# Reshaping a minibinder against a cupin barrel

Our starting design was a 92-residue minibinder that sat with several strands and a helix against a largely hydrophobic face of its target, a Cupin 2 conserved barrel domain-containing protein from Streptomycetaceae. Every structure and every shift in binding here came from computation, not from experiment.

Target sequence: MSFLPPETDEAGTRSRDAGFAAPEVVAAVGTVPFQAAVFTVPAGARTLPDRHPGVQELWLVQQGHGHVHCAGLARPAGPGTLIALAGDETHQLVAGAEDMTVLSLWWRT

Starting binder: MKREEGRYEIKMPTYIIEIEKLDDEGTFLFTLRNGKKVFKFKIQADNLVKILILLMETSKNKKEAKELKEIIEIISKDQGLDVEELKEELKR

On the binder's strands, Y15, L32 and F39 covered target leucines L58, L60 and L82, while I43 met target F34. From a loop, F41 reached target L58, L105 and W107. Binder T14, N34 and K37 hydrogen-bonded to the target backbone at P79, G80 and L82. Along the binder's first helix, I51, L54, L55 and T58 lay against target A36 to V38, Q62, L103 and L105, and just beyond it K60 touched target Q63.

Each mutant was compared with the incumbent, the best design up to that point. Residues belong to the binder unless labelled as the target's.

## T14M

The replacement T14M was predicted to weaken binding. In its loop, threonine had rested on target P79 and hydrogen-bonded to the backbone of target P79 and G80. The mutant could not be placed reliably. Methionine is longer and has no hydroxyl, so it may have been a poor match for this backbone edge.

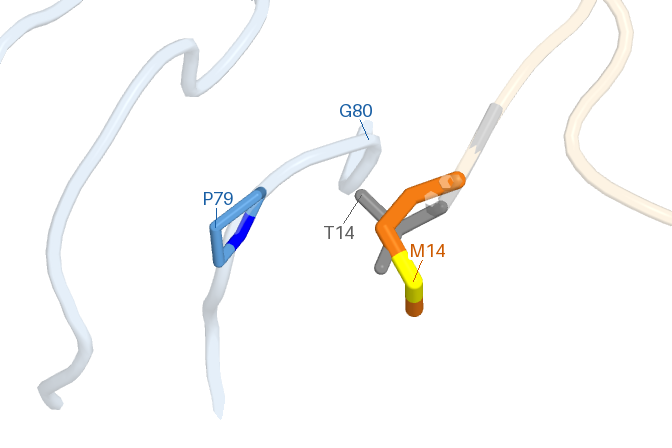
T14M is shown with the old side chain in gray, the new one in orange, and target P79 and G80 in blue. In every panel, a dashed line is a polar contact in that particular model; some don't hold up in repeat predictions, and the text doesn't count them.

## Y15W/K42R/L54Y

With Y15W/K42R/L54Y, computed binding went down. Y15 had lain against target L60 and G80, and L54 against target A36, A37 and V38, while K42 had no lasting partner. The new arrangement was uncertain. Enlarging two interface side chains could have crowded the fit, but the blame could not be assigned to any one replacement.

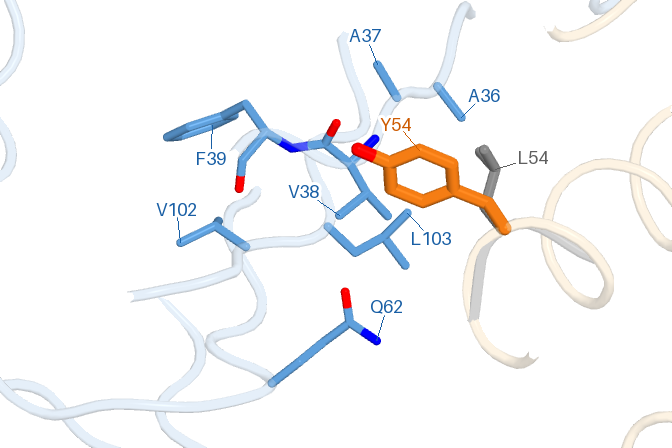
L54Y is shown among target residues including A36, A37, V38 and L103.

## L32I/L54I/K60R

Predicted affinity decreased for L32I/L54I/K60R. L32 had covered target L60 and L82, L54 had met the target strand around A37, and K60 had touched target Q63. No dependable pose emerged afterwards. These replacements look conservative, but isoleucine branches closer to the backbone than leucine, and that difference in shape may have mattered.

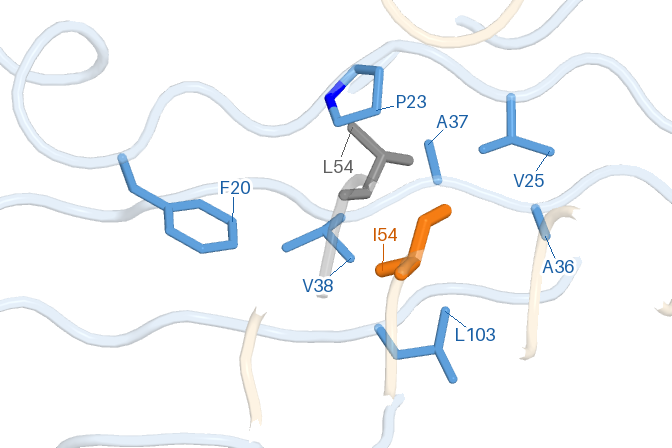
L54I appears with nearby target residues including A36, A37, V38 and L103.

## L32F/K37F/K50L

The mutant L32F/K37F/K50L was expected to be a weaker binder. L32 and K37 had both leaned on target L82, with K37 also hydrogen-bonding to its backbone, whereas K50 on the helix made no regular contact. The mutant's position was unresolved. Two new rings near the same leucine may have been too much bulk, although neither was tested alone.

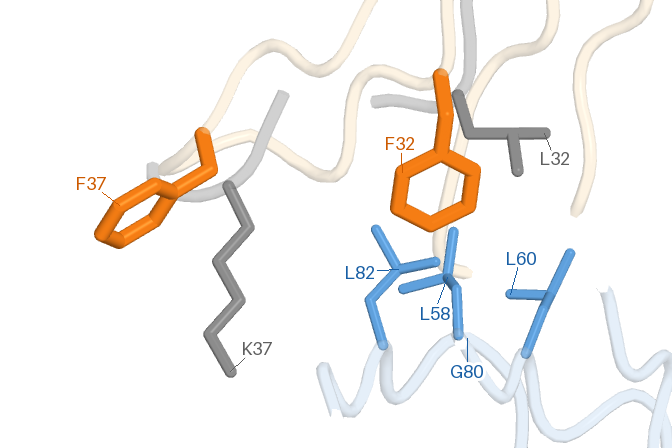
K37F and L32F are drawn with target L58, L60, G80 and L82.

## R92F

R92F, at the binder's C-terminus, reduced predicted binding. The arginine had held no consistent contact with the target, and the phenylalanine mutant gave no trustworthy pose, so the contacts did not explain the loss.

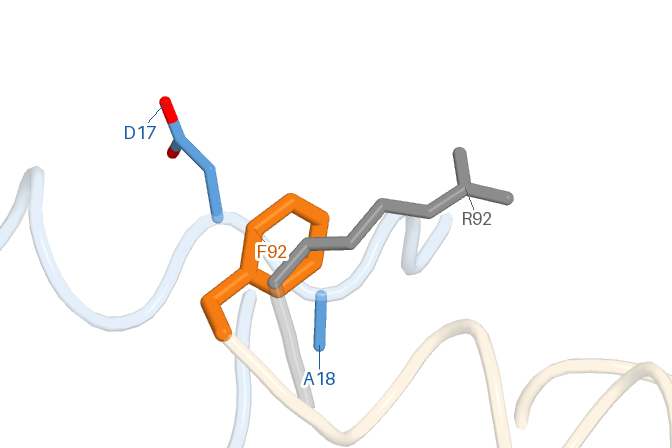
R92F is shown with target D17 and A18.

## F39L

Computed binding went down with F39L. From strand 5, the phenylalanine had covered target L58, L82 and A84, and with leucine there the binder's placement became doubtful. Leucine is still hydrophobic, which suggested that this patch needed the reach or the broad, flat face of the ring.

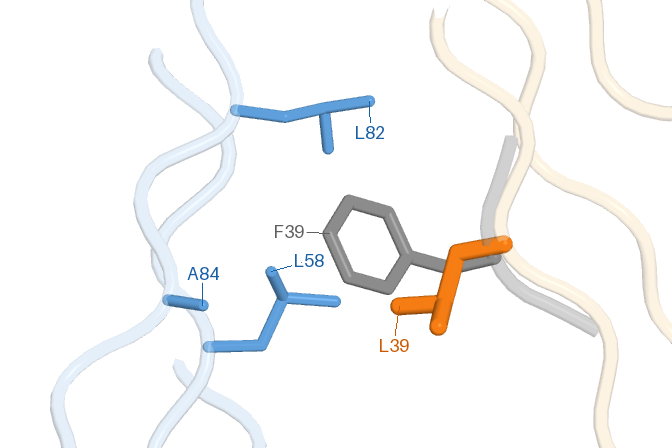
F39L is shown beside target L58, L82 and A84.

## R92Y

The replacement R92Y was predicted to weaken binding. It put a ring with a hydroxyl on a terminus that had no stable partner, and the resulting pose was unreliable. Tyrosine thus behaved like phenylalanine, again with no explanation in the contacts.

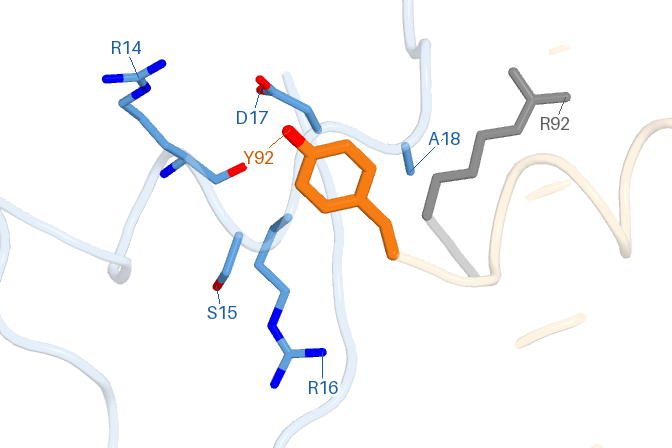
R92Y appears with the target stretch from R14 to A18.

## Y15M/L29R/K60R

For Y15M/L29R/K60R, predicted affinity decreased, and the starting design remained the incumbent. Y15 had touched target L60 and G80, K60 had touched target Q63, and L29 had stayed out of the interface. No new contacts could be trusted. Losing the tyrosine ring was one possible cause, and disturbing the binder's own fold with a charge on strand 4 was another.

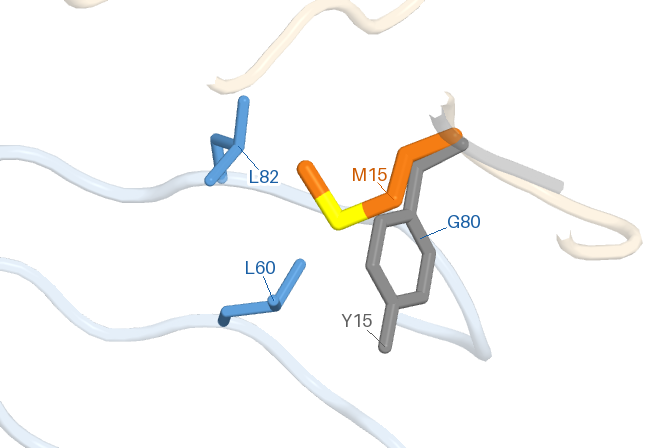
Y15M is drawn with target L60, G80 and L82.

## R92Q

R92Q improved predicted binding, and this mutant became the incumbent. Neither arginine nor glutamine engaged the target consistently, and elsewhere K60 lost its contact with target Q63. A neutral, polar side chain fared better here than either aromatic one, but the contacts offered no reason why.

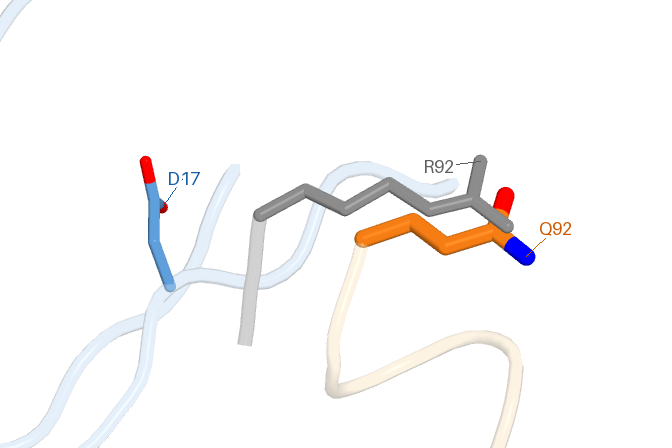
R92Q is shown with target D17.

## F41D

With F41D, the design was expected to be a weaker binder. In the incumbent, this loop phenylalanine had nestled against target P23, L58 and L105. The aspartate mutant found no convincing position. Taking a carboxylate out of water and setting it among nonpolar side chains is costly, which probably accounted for the result.

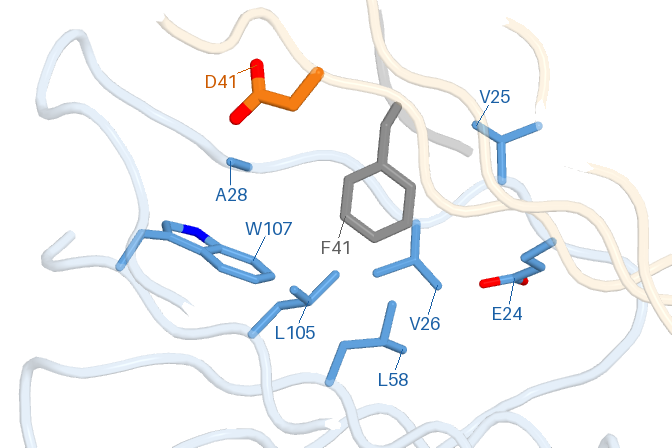
F41D appears among target residues including V25, L58, L105 and W107.

## N47S

Computed binding went up with N47S, which joined R92Q in the incumbent. On the first helix, the asparagine had touched target F20, while the serine had no persistent contact at this stage. The binder shifted, and K60 regained target Q63. The smaller side chain may have let the helix settle more comfortably, which would make the benefit an indirect one.

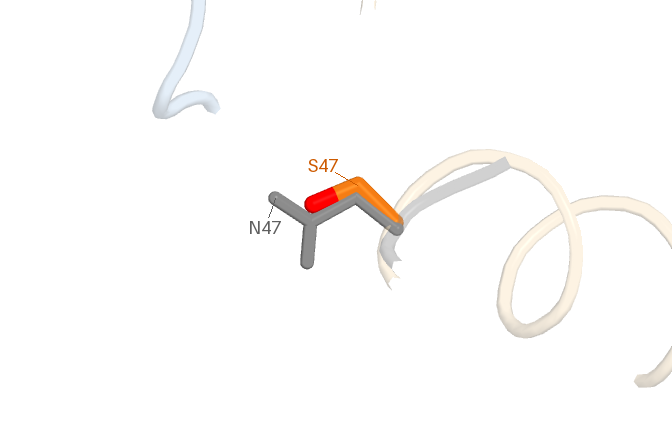
N47S is shown with no target residue near enough to be drawn.

## Y15M/K37P/I51Y

Predicted binding was greatly reduced by Y15M/K37P/I51Y. All three sites had been engaged: Y15 with target L60 and G80, K37 with target L82, and I51 with target L105. The mutant had no credible pose. Proline can disrupt a strand, tyrosine could have crowded the helix face, and methionine removed a ring, but these effects could not be separated.

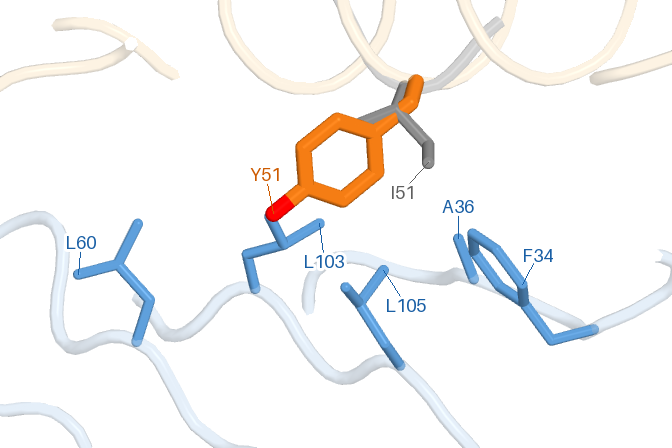
I51Y is drawn with target F34, A36, L60, L103 and L105.

## T14N/K40R/F41P

The mutant T14N/K40R/F41P was predicted to strengthen binding, and all three replacements were carried forward. N14 stayed against target P79 without threonine's hydrogen bonds. K40 had shared a backbone-to-backbone hydrogen bond with target V29, whereas R40 only grazed target E24. F41 had been covering target F34, L58, L105 and W107, and P41 sat on target V25 and F34.

The binder also moved, so that F39 gained target W107 and left target V26, L82 and A84. Unlike aspartate, proline kept position 41 nonpolar, and its rigidity may have favored the new seating. Still, the credit belonged to the three together.

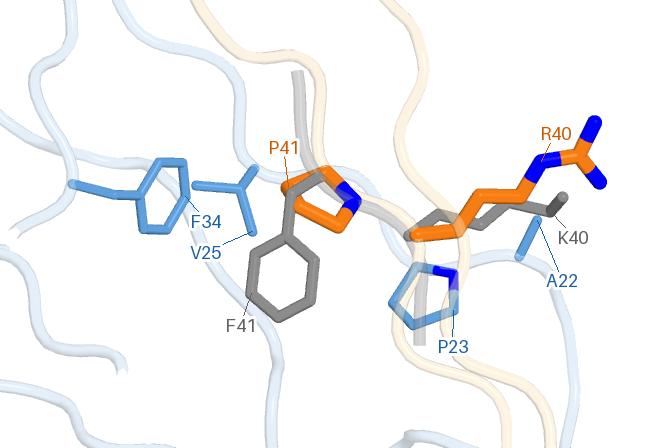
F41P and K40R are shown with target A22, P23, V25 and F34.

## K36D/Q79N

Predicted affinity increased with K36D/Q79N, and the pair entered the incumbent. Neither position 36, in a loop, nor position 79, on the second helix, held a regular target contact before or after. An effect on overall charge or on the binder's fold was conceivable, but the contacts left the gain unexplained.

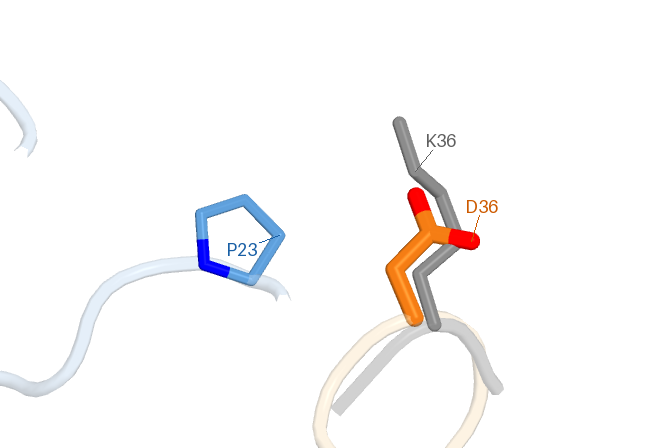
K36D appears with target P23.

## Y15N

Y15N sent computed binding sharply down. In the incumbent, the tyrosine lay on target L60 and now hydrogen-bonded to target Q62. With asparagine, the binder could not be positioned with any certainty. An amide can form hydrogen bonds, but this short one probably could neither cover the leucine nor reach as far as the tyrosine had.

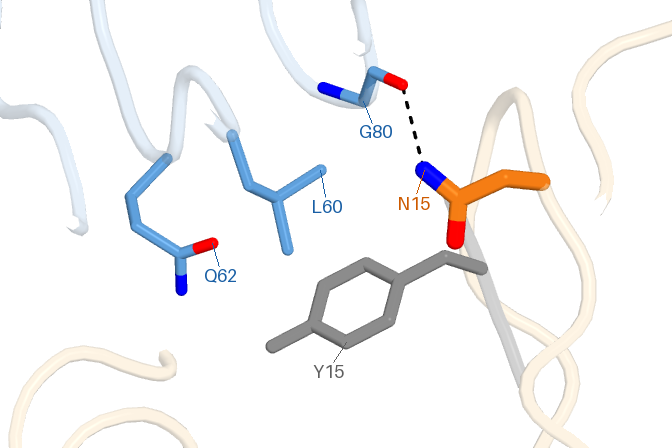
Y15N is shown beside target L60, Q62 and G80.

## K37A

Predicted binding was essentially unchanged by K37A, so the incumbent kept its lysine. By this stage K37 only brushed target A22 and L82, and alanine made similarly faint contact with target P23 and L82. The earlier hydrogen bond was already gone, which likely left little to lose by shortening the side chain.

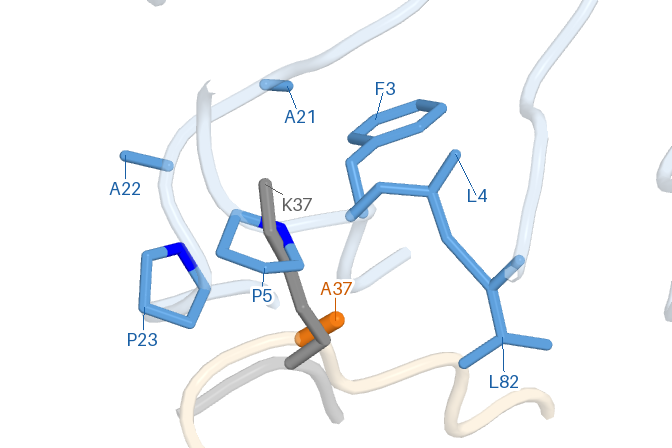
K37A is drawn among target residues including A22, P23 and L82.

## Q44K

With Q44K, predicted affinity stayed about the same, and the replacement was not kept. Neither side chain at this site on strand 6 had a lasting partner on the target, consistent with a position that could take a positive charge without much consequence.

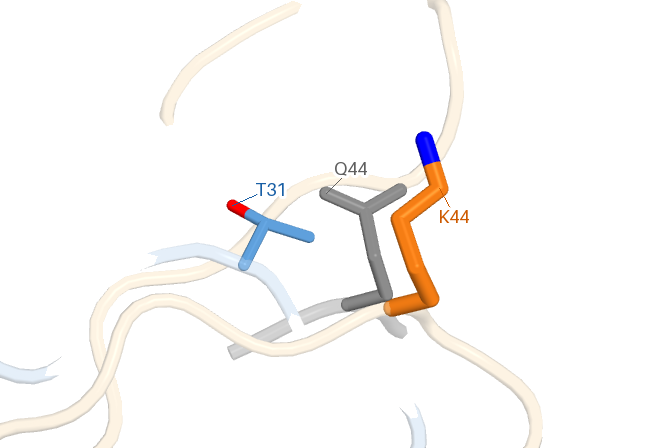
Q44K is shown with target T31.

## Y15Q

The Y15Q mutant was expected to be a much weaker binder. It gave up the tyrosine that met target L60 and Q62, and no reliable pose remained. Glutamine is one carbon longer than asparagine, yet it too brought a large loss. Together, these single replacements suggested that a polar group could not stand in for the aromatic ring.

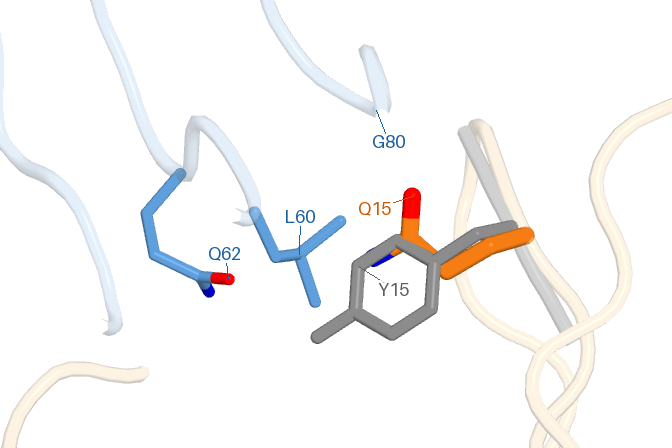
Y15Q appears with target L60, Q62 and G80.

## N34L/D36L/V38W

N34L/D36L/V38W was predicted to weaken binding severely. N34 had hydrogen-bonded to the backbone of target G80, D36 had no regular contact, and V38 had only skimmed target P23. The mutant's placement was unclear. A leucine side chain cannot make that hydrogen bond, and tryptophan adds considerable bulk, but position 36 could also have contributed.

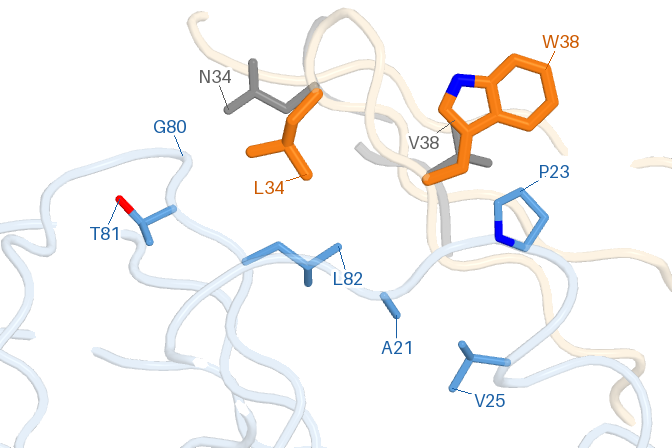
N34L and V38W are shown with target residues including P23, V25, G80 and L82.

## The final design: T14N/K36D/K40R/F41P/N47S/Q79N/R92Q

The best design overall was the incumbent established by K36D/Q79N. It was expected to be a far stronger binder than the starting design, and its interface was modelled with confidence.

Final binder: MKREEGRYEIKMPNYIIEIEKLDDEGTFLFTLRNGDKVFRPKIQADSLVKILILLMETSKNKKEAKELKEIIEIISKDNGLDVEELKEELKQ

Of its seven replacements, three made steady contact with the target. N14 rested on target P79, P41 lay against target F34, and S47 now hydrogen-bonded to the backbone of that same phenylalanine. Most of the hydrophobic face was inherited from the start.

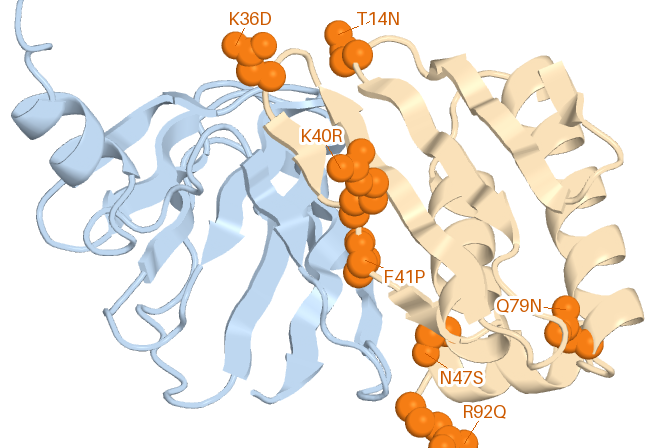
The whole final complex is shown with the target in pale blue, the binder in pale orange, and side chains that differ from the start as orange spheres.

## What this target wants from a binder

The predictions favored a closely fitted hydrophobic face with two aromatic anchors. One was tyrosine at 15, covering target L60 and hydrogen-bonding to target Q62. The other was phenylalanine at 39, which finished against target F34, L58, L105 and W107. Single replacements supported both, although F39 was tested only in the starting pose.

Around them, the favored design kept medium-sized aliphatic side chains: L32 on target L60 and L82, I43 on target F34, and I51, L54 and L55 across target A36 to V38, L103 and L105, with T58 completing the helix face. The evidence here was less direct, since positions 32, 51 and 54 changed only in combinations and the others never changed. At the margins, the predictions favored small polar residues at 14, 34 and 47, the latter two bonding to the target backbone, and a nonpolar residue at 41.

They argued against amides at 15, leucine at 39, aspartate at 41, methionine at 14 and aromatic rings at 92, and, more tentatively, against adding bulk to the already packed face. Alanine at 37 and lysine at 44 were tolerated. Overall, the predictions favored preserving the central hydrophobic contacts while adjusting the loops and other positions around them.